The starting design was a 123-residue nanobody modelled against a MIP18 family-like domain-containing protein from Pseudomonadota. It sat mainly on target loops and neighbouring helical residues, using all three complementarity-determining regions (CDRs) and part of its framework. All structures and outcomes were computed, so experiments might show different effects on binding.

Target sequence: MSDASPGDPAAPADSAVAAIDPDLLAALAEVLDPELGISIVDLGLVYRAEWTPEGIAVDMTTTAPTCPFGERMATQAKDALRRRFAETPRVHVRLLWDPPWSPERMTEAGRAALGWEPGAPLSDLLH

Starting binder sequence: EVQLVESGGGLVQPGGSLTLSCAASGFTIEFHLMAWYRQAPGKKRELVAGIFSQGITMYMDSVKGRFTISRDNAKNSVYLQMNSLRAEDTAVYYCATRLRDPSADNPAVIPLWGQGTLVTVSS

Here is the predicted structure of the unmutated complex.
């Protein structure tokens, strides 16, 4: 399932971070950044998510190294994976800050949630 | 009462500079993304610059190198330094954030916007 062969929709895409499995990423999507209230997937905080012989390995980051919520998000990520893949013997989640996160890693959905695309009508400001 | 209040807009010639200020009241900005948006007449509102609680910044491409966003948590304020202004920078500029309770399990996110401050760049 970590095979990156072309044409396999279950395999991670080679043009992305090559070690990102879509099923693992989908399970991680429920974990929200507490500062922004946006999925860690949509913020691009997941650097690696793959099946290993030992189970599941995830590398993730925070928007800055001094973020006080990093360990909470990592714990939530581990819990989400264990809940979705209960048969897996080991789930390992590691926080990294090299390379540093940048806003360019956000998905289209993440940018839309911040209003980075032209977007929220002015009427939303009043209500 | 929870508010963002912008100031510092005005009329300026091309190539000039302005500093916009945004004062927050009723909440502390410490754990919030703070951002500047702008809306030109007949255009959709667009994100100009943002600054995360931990200091990472983001800018739209057309303002990189000319605009600088900064925050001062002690003064509960955010600033936008605008240099090398161009006619296409003419817009109402809005300060904005997303309010939430970071201690809640599934916090509601409430957008908060200031009233806007007009910047006109004209010869």
């Amino acid at each position: 399932m970590s095979d990156a062969s072309p044409g396999d929709p279950a395999a991670p895409a080679d043009s992305a971070v090559a070690a990102i499995d879509p099923d693992l990423l989908a399970a991680l999507a429920e974990v929200l950044d507490p500062e922004l209230g946006i999925s860690i997937v949509d913020l691009g905080l997941v650097y690696r998510a793959e099946w290993t012989p030992e189970g599941i390995a995830v590398d993730m980051t925070t928007t800055a190294p001094t973020c006080p919520f990093g360990e909470r998000m990592a714990t939530q990520a581990k819990d989400a994976l264990r809940r979705r893949f209960a048969e897996t013997p080991r789930v390992h989640v590691r926080l990294l800050w090299d390379p540093p996160w940048s806003p360019e890693r956000m998905t289209e959905a993440g940018r839309a949630a911040l209003g980075w695309e032209p977007g929220a009508p002015l009427s939303d400001l009043l209500h | 009462e929870v508010q963002l209040v912008e100031s510092g807009g005005g009329l300026v010639q091309p190539g000039g500079s302005l500093t916009l200020s945004c004062a927050a009241s009723g909440f502390t900005i410490e754990f919030h993304l703070m951002a500047w948006y702008r809306q030109a007449p007949g255009k959709k509102r667009e994100l100009v610059a943002g600054i995360f609680s931990q200091g990472i910044t983001m800018y739209m491409d057309s303002v990189k190198g000319r605009f600088t966003i900064s925050r001062d948590n002690a003064k509960n304020s955010v600033y936008l330094q605008m240099n090398s202004l161009r006619a296409e920078d003419t817009a109402v500029y809005y300060c904005a954030t997303r309010l939430r309770d970071p201690s809640a399990d599934n916090p509601a996110v409430i957008p908060l916007w200031g009233q806007g401050t007009l910047v006109t760049v004209s010869s």

Residues were numbered sequentially along each chain, without an antibody scheme. In the binder's CDR2, Ser53 and Gln54 hydrogen-bonded to target Glu35 and Thr66, respectively, while Phe52, Ile56 and Met58 covered a largely nonpolar surface that included target Leu36, Trp101, Pro103 and Trp116. CDR1 placed Phe31 against target Phe69, and Leu33 against target Leu36 and Leu114. Arg98 and Arg100 of CDR3, along with framework Tyr37, formed hydrogen bonds to the target backbone. Each variant was compared with the baseline, the best design up to that point.

The CDR1 replacement Phe31→Tyr left predicted affinity essentially unchanged. Phenylalanine had rested against the helical target residue Phe69. Tyrosine added a hydroxyl to the ring, but the variant could not be placed reliably enough to assign contacts. Phe31 was retained.

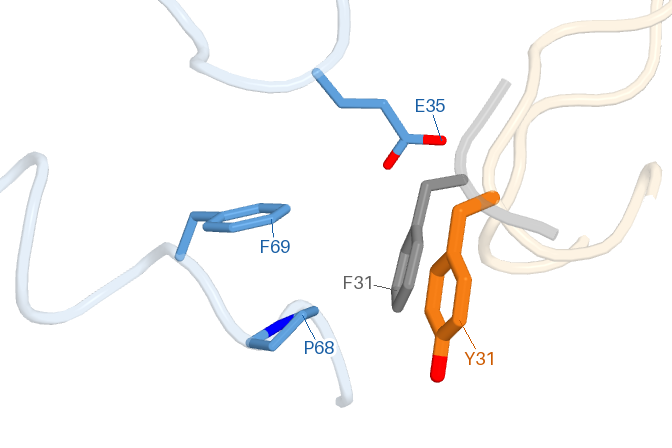
Phe31→Tyr, with the old side chain in gray, the new one in orange, and target Glu35, Pro68 and Phe69 in blue. Here and below, any dashes link polar atoms that lie close in one sampled model; the description keeps to bonds found in a majority of the models.

Predicted affinity was higher with Phe52→Leu in CDR2. Leucine kept the contacts with target Leu36, Thr63 and Trp101 and added Glu35, although binder Leu33 lost its contact with target Leu114. A smaller, branched hydrophobic side chain may have fitted this site better than a flat ring. This variant became the baseline.

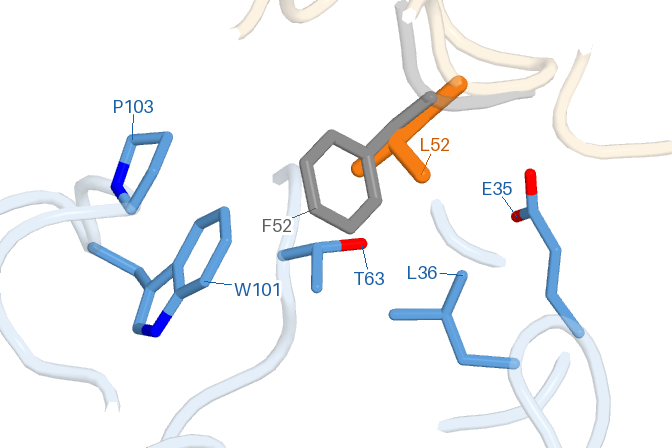
Phe52→Leu among target Glu35, Leu36, Thr63, Trp101 and Pro103.

At the adjacent binder position, Ser53→Asp gave much lower predicted affinity. Serine had hydrogen-bonded to target Glu35 through both its backbone and its side chain. The variant's binding geometry was uncertain, but exchanging a hydroxyl for a carboxylate probably removed a donor and brought two negative charges together. Ser53 stayed.

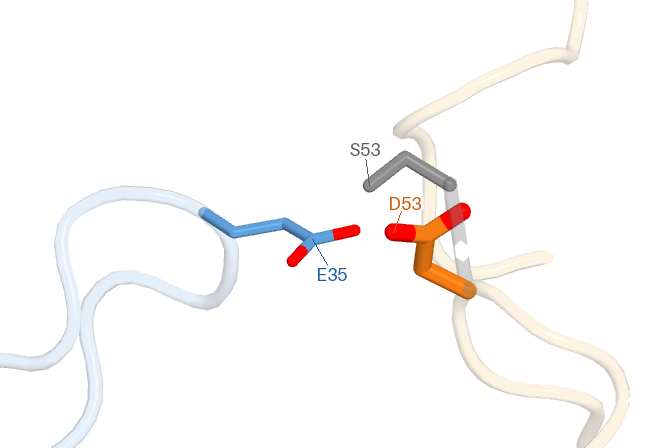
Ser53→Asp beside target Glu35.

With Leu52→His in CDR2, predicted affinity was much lower. Leucine had lain against target Glu35, Leu36, Thr63 and Trp101, whereas no dependable arrangement emerged for histidine. Since both leucine and phenylalanine fared better, burying a polar ring here was likely costly. The baseline kept Leu52.

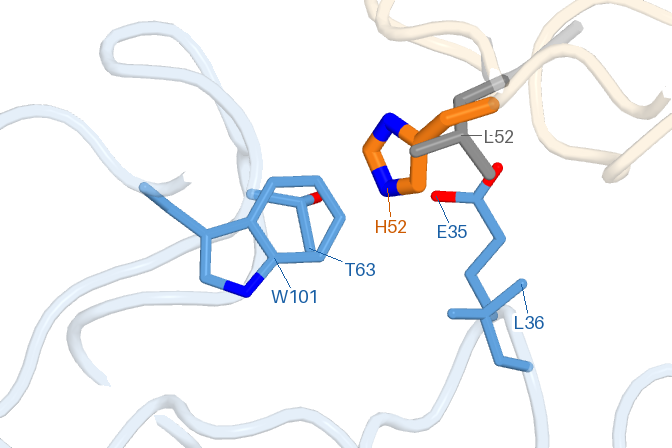
Leu52→His with target Glu35, Leu36, Thr63 and Trp101.

Met58→Leu, further along CDR2, lowered predicted affinity and was not adopted. In the baseline, methionine spanned target Pro103, Leu114 and Trp116. Leucine, though also hydrophobic, may have lacked the reach or shape to do the same, but the modelled complex was too uncertain to confirm this.

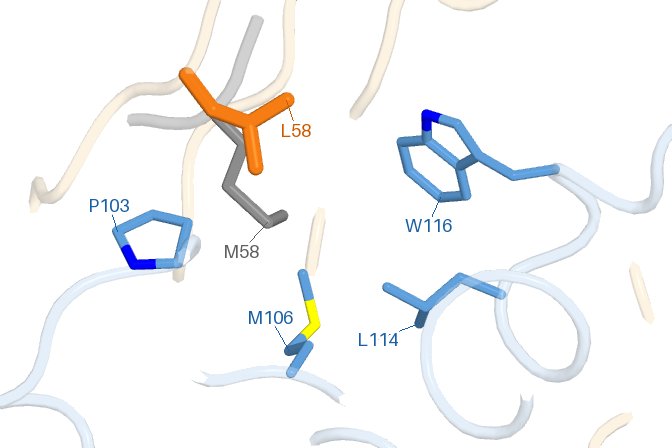
Met58→Leu near target Pro103, Met106, Leu114 and Trp116.

The CDR3 variant Ala104→Thr had about the same predicted affinity as the baseline. Alanine had made no consistent target contact, while threonine formed a backbone hydrogen bond to the helical target residue Arg72. That bond brought no evident benefit, perhaps because water could satisfy the same groups. Ala104 remained.

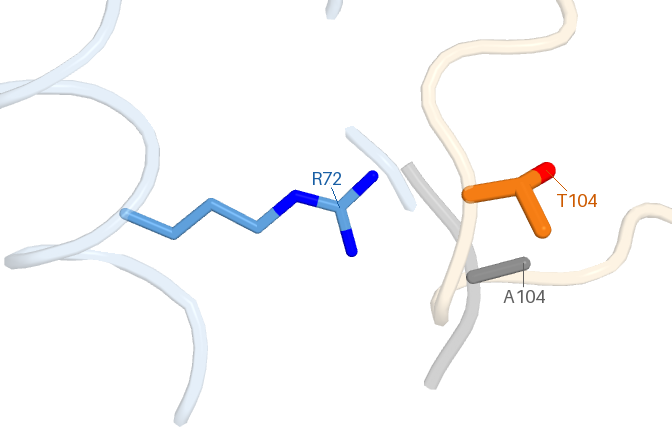
Ala104→Thr next to target Arg72.

Pro107→Gly, also in CDR3, resulted in higher predicted affinity. Proline had no persistent partner on the target, and glycine only grazed target Leu32, Asp33, Pro34, Gly37 and Arg72. Elsewhere in the loop, however, binder Arg98 and Val109 gained packing against target Leu36. Removing proline's backbone constraint may have let CDR3 settle more closely. Gly107 joined Leu52 in the baseline.

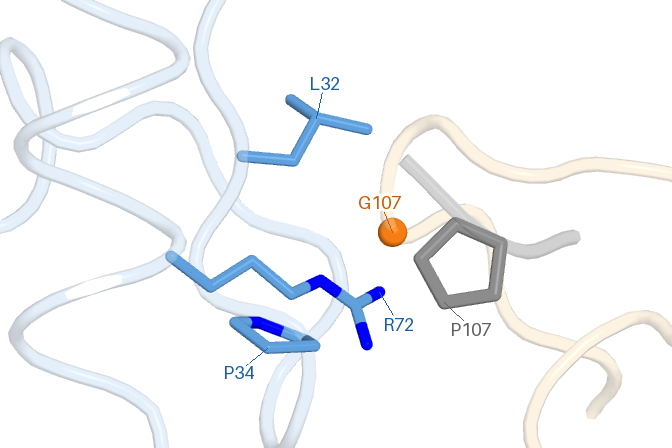
Pro107→Gly, with the old binder superimposed on the new pose, near target Leu32, Pro34 and Arg72.

Predicted affinity held steady when the same position was changed by Gly107→Tyr. Where glycine had skimmed the surface, tyrosine lay against target Leu32, Pro34, Arg72 and Gln76. The similar results for such different residues suggested that the earlier gain came from losing proline more than from glycine's small size. Gly107 was kept.

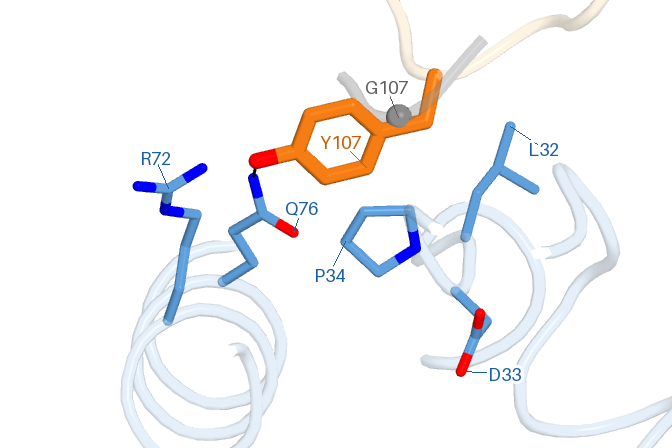
Gly107→Tyr with target Leu32, Asp33, Pro34, Arg72 and Gln76.

In CDR1, Leu33→Trp produced much higher predicted affinity. Tryptophan preserved leucine's backbone hydrogen bond to target Glu35 and its contact with Leu36, and extended the packing to target Glu35 and Leu114. Binder Asp105 also gained a backbone hydrogen bond to target Arg72. The broad indole probably filled space between the target's loop and helix that leucine had left open. Trp33 was carried forward.

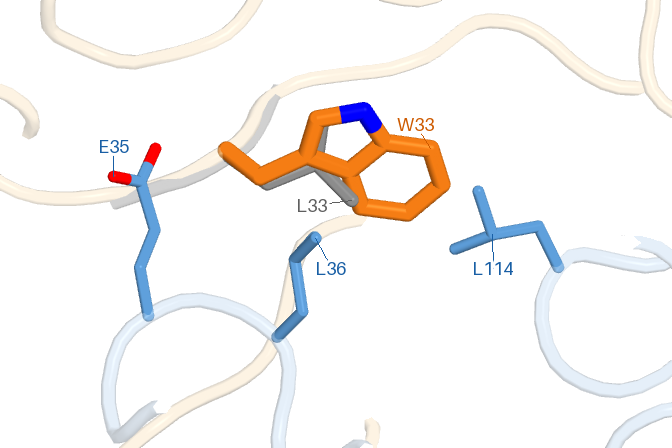
Leu33→Trp alongside target Glu35, Leu36 and Leu114.

Predicted affinity was lower for the CDR3 replacement Arg98→Met. Arginine had hydrogen-bonded to the backbone of target Leu36 and Ala113 while contacting Leu36 and Leu126. Methionine touched only target Leu125 and Leu126, and the bond from binder Asp105 to target Arg72 also disappeared. Nonpolar contact apparently could not make up for the lost hydrogen bonds, and Arg98 was retained.

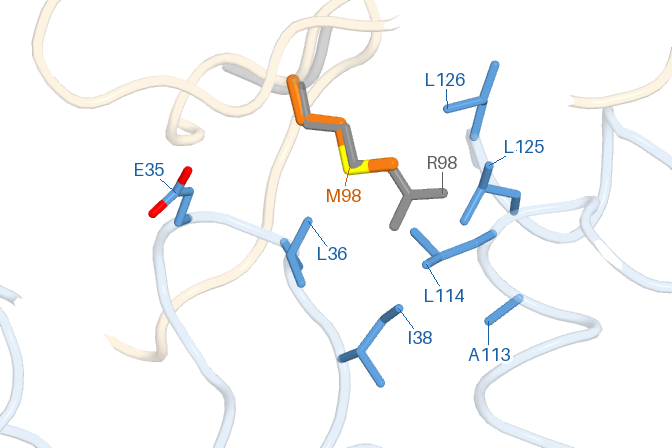
Arg98→Met amid target Leu36, Ile38, Ala113, Leu114, Leu125 and Leu126.

Met58→Trp in CDR2 led to lower predicted affinity. Tryptophan maintained methionine's contacts with target Pro103, Leu114 and Trp116 and also reached Met106, so the contacts alone did not explain the decline. The rigid ring may have fitted less comfortably than a flexible chain. Met58 stayed in the baseline.

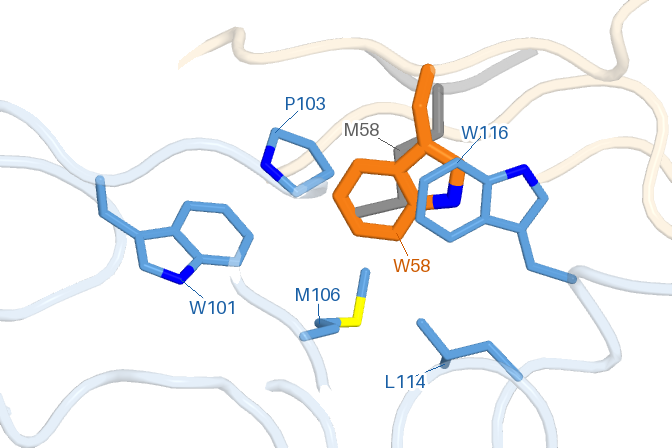
Met58→Trp with target Trp101, Pro103, Met106, Leu114 and Trp116.

The neighbouring replacement Tyr59→Met made no appreciable difference to predicted affinity and was not carried forward. Both residues only brushed target Trp116, consistent with a peripheral CDR2 position that contributed little.

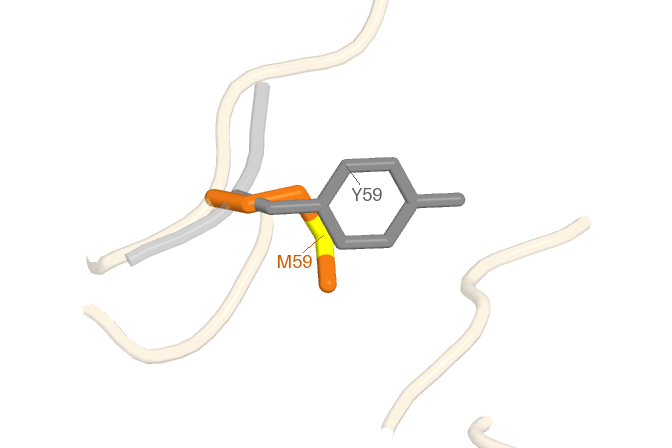
Tyr59→Met, with no target residue close enough to be drawn.

For His32→Tyr in CDR1, predicted affinity was comparable to that of the baseline. Either ring made only marginal contact with target Glu35, so the larger side chain seemed to gain nothing. His32 was left in place.

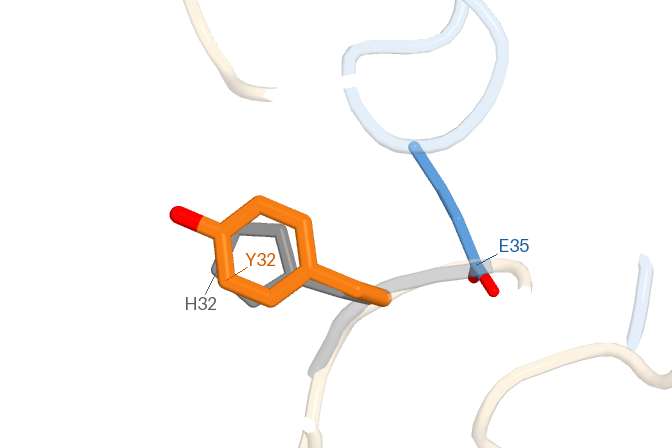
His32→Tyr near target Glu35.

Arg100→Trp in CDR3 lowered predicted affinity. Arginine had rested on target Pro34 and Phe69, whereas tryptophan scarcely reached Pro34 and lost Phe69. Binder Asp105 again lost its bond to target Arg72. A long, flexible side chain probably bridged these target residues more easily than a bulky ring, and Arg100 was kept.

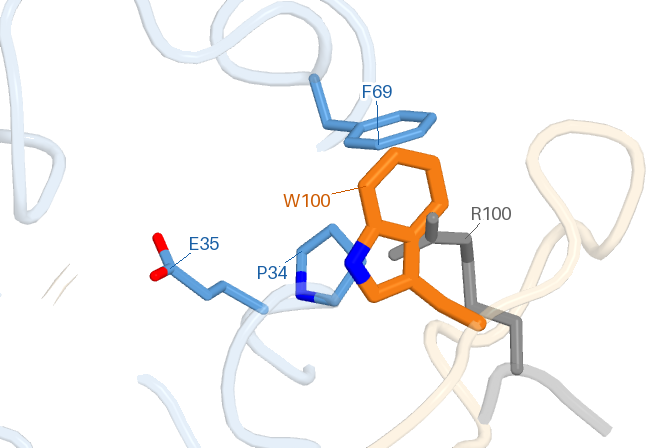
Arg100→Trp with target Pro34, Glu35 and Phe69.

The CDR2 variant Met58→Ala had much lower predicted affinity and was set aside. Of methionine's contacts with target Pro103, Leu114 and Trp116, alanine kept only Trp116, and the binder shifted on the target. Together with the leucine and tryptophan variants, this suggested that a long, unbranched side chain here helped seat the binder.

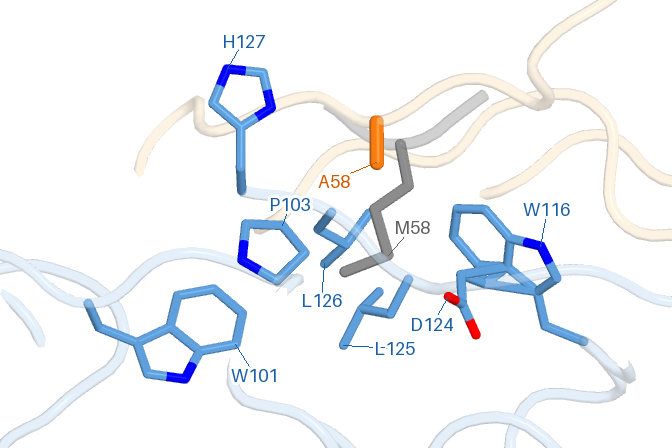
Met58→Ala with target Trp101, Pro103, Trp116 and the stretch from Asp124 to His127.

The best design overall combined Leu33→Trp, Phe52→Leu and Pro107→Gly. Its predicted affinity was much higher than that of the starting design, and its interface was modelled with confidence.

Final binder sequence: EVQLVESGGGLVQPGGSLTLSCAASGFTIEFHWMAWYRQAPGKKRELVAGILSQGITMYMDSVKGRFTISRDNAKNSVYLQMNSLRAEDTAVYYCATRLRDPSADNGAVIPLWGQGTLVTVSS

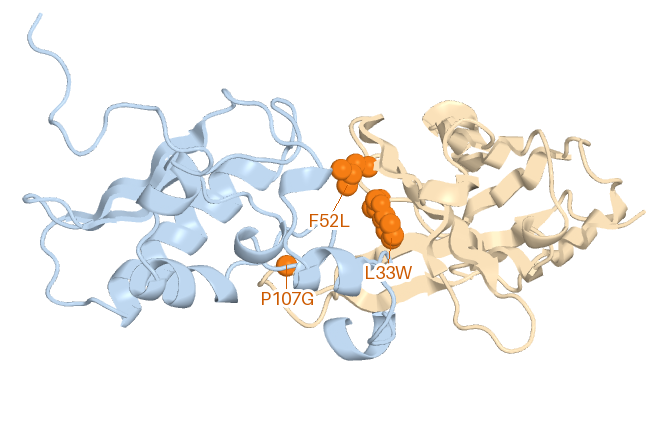
The final complex, with the target in pale blue, the binder in pale orange, and the side chains that differ from the start as orange spheres.

Against this target, the predictions favored hydrophobic side chains matched in shape to each site. These were a large aromatic at binder position 33 against target Glu35, Leu36 and Leu114, a compact aliphatic at 52 against target Leu36, Thr63 and Trp101, and a flexible methionine at 58 across target Pro103, Leu114 and Trp116. Around them, they favored binder Ser53 as a hydrogen-bond partner for target Glu35, binder Arg98 as a donor to the target backbone, binder Arg100 across target Pro34 and Phe69, and glycine or tyrosine over proline at binder position 107. They disfavored, in the binder, a negative charge at 53, a polar ring at 52, loss of the donor group at 98, a bulky ring at 100, and shorter or bulkier side chains at 58. The replacements tried at binder positions 31, 32, 59 and 104 mattered little, and added contacts alone did not ensure higher predicted affinity.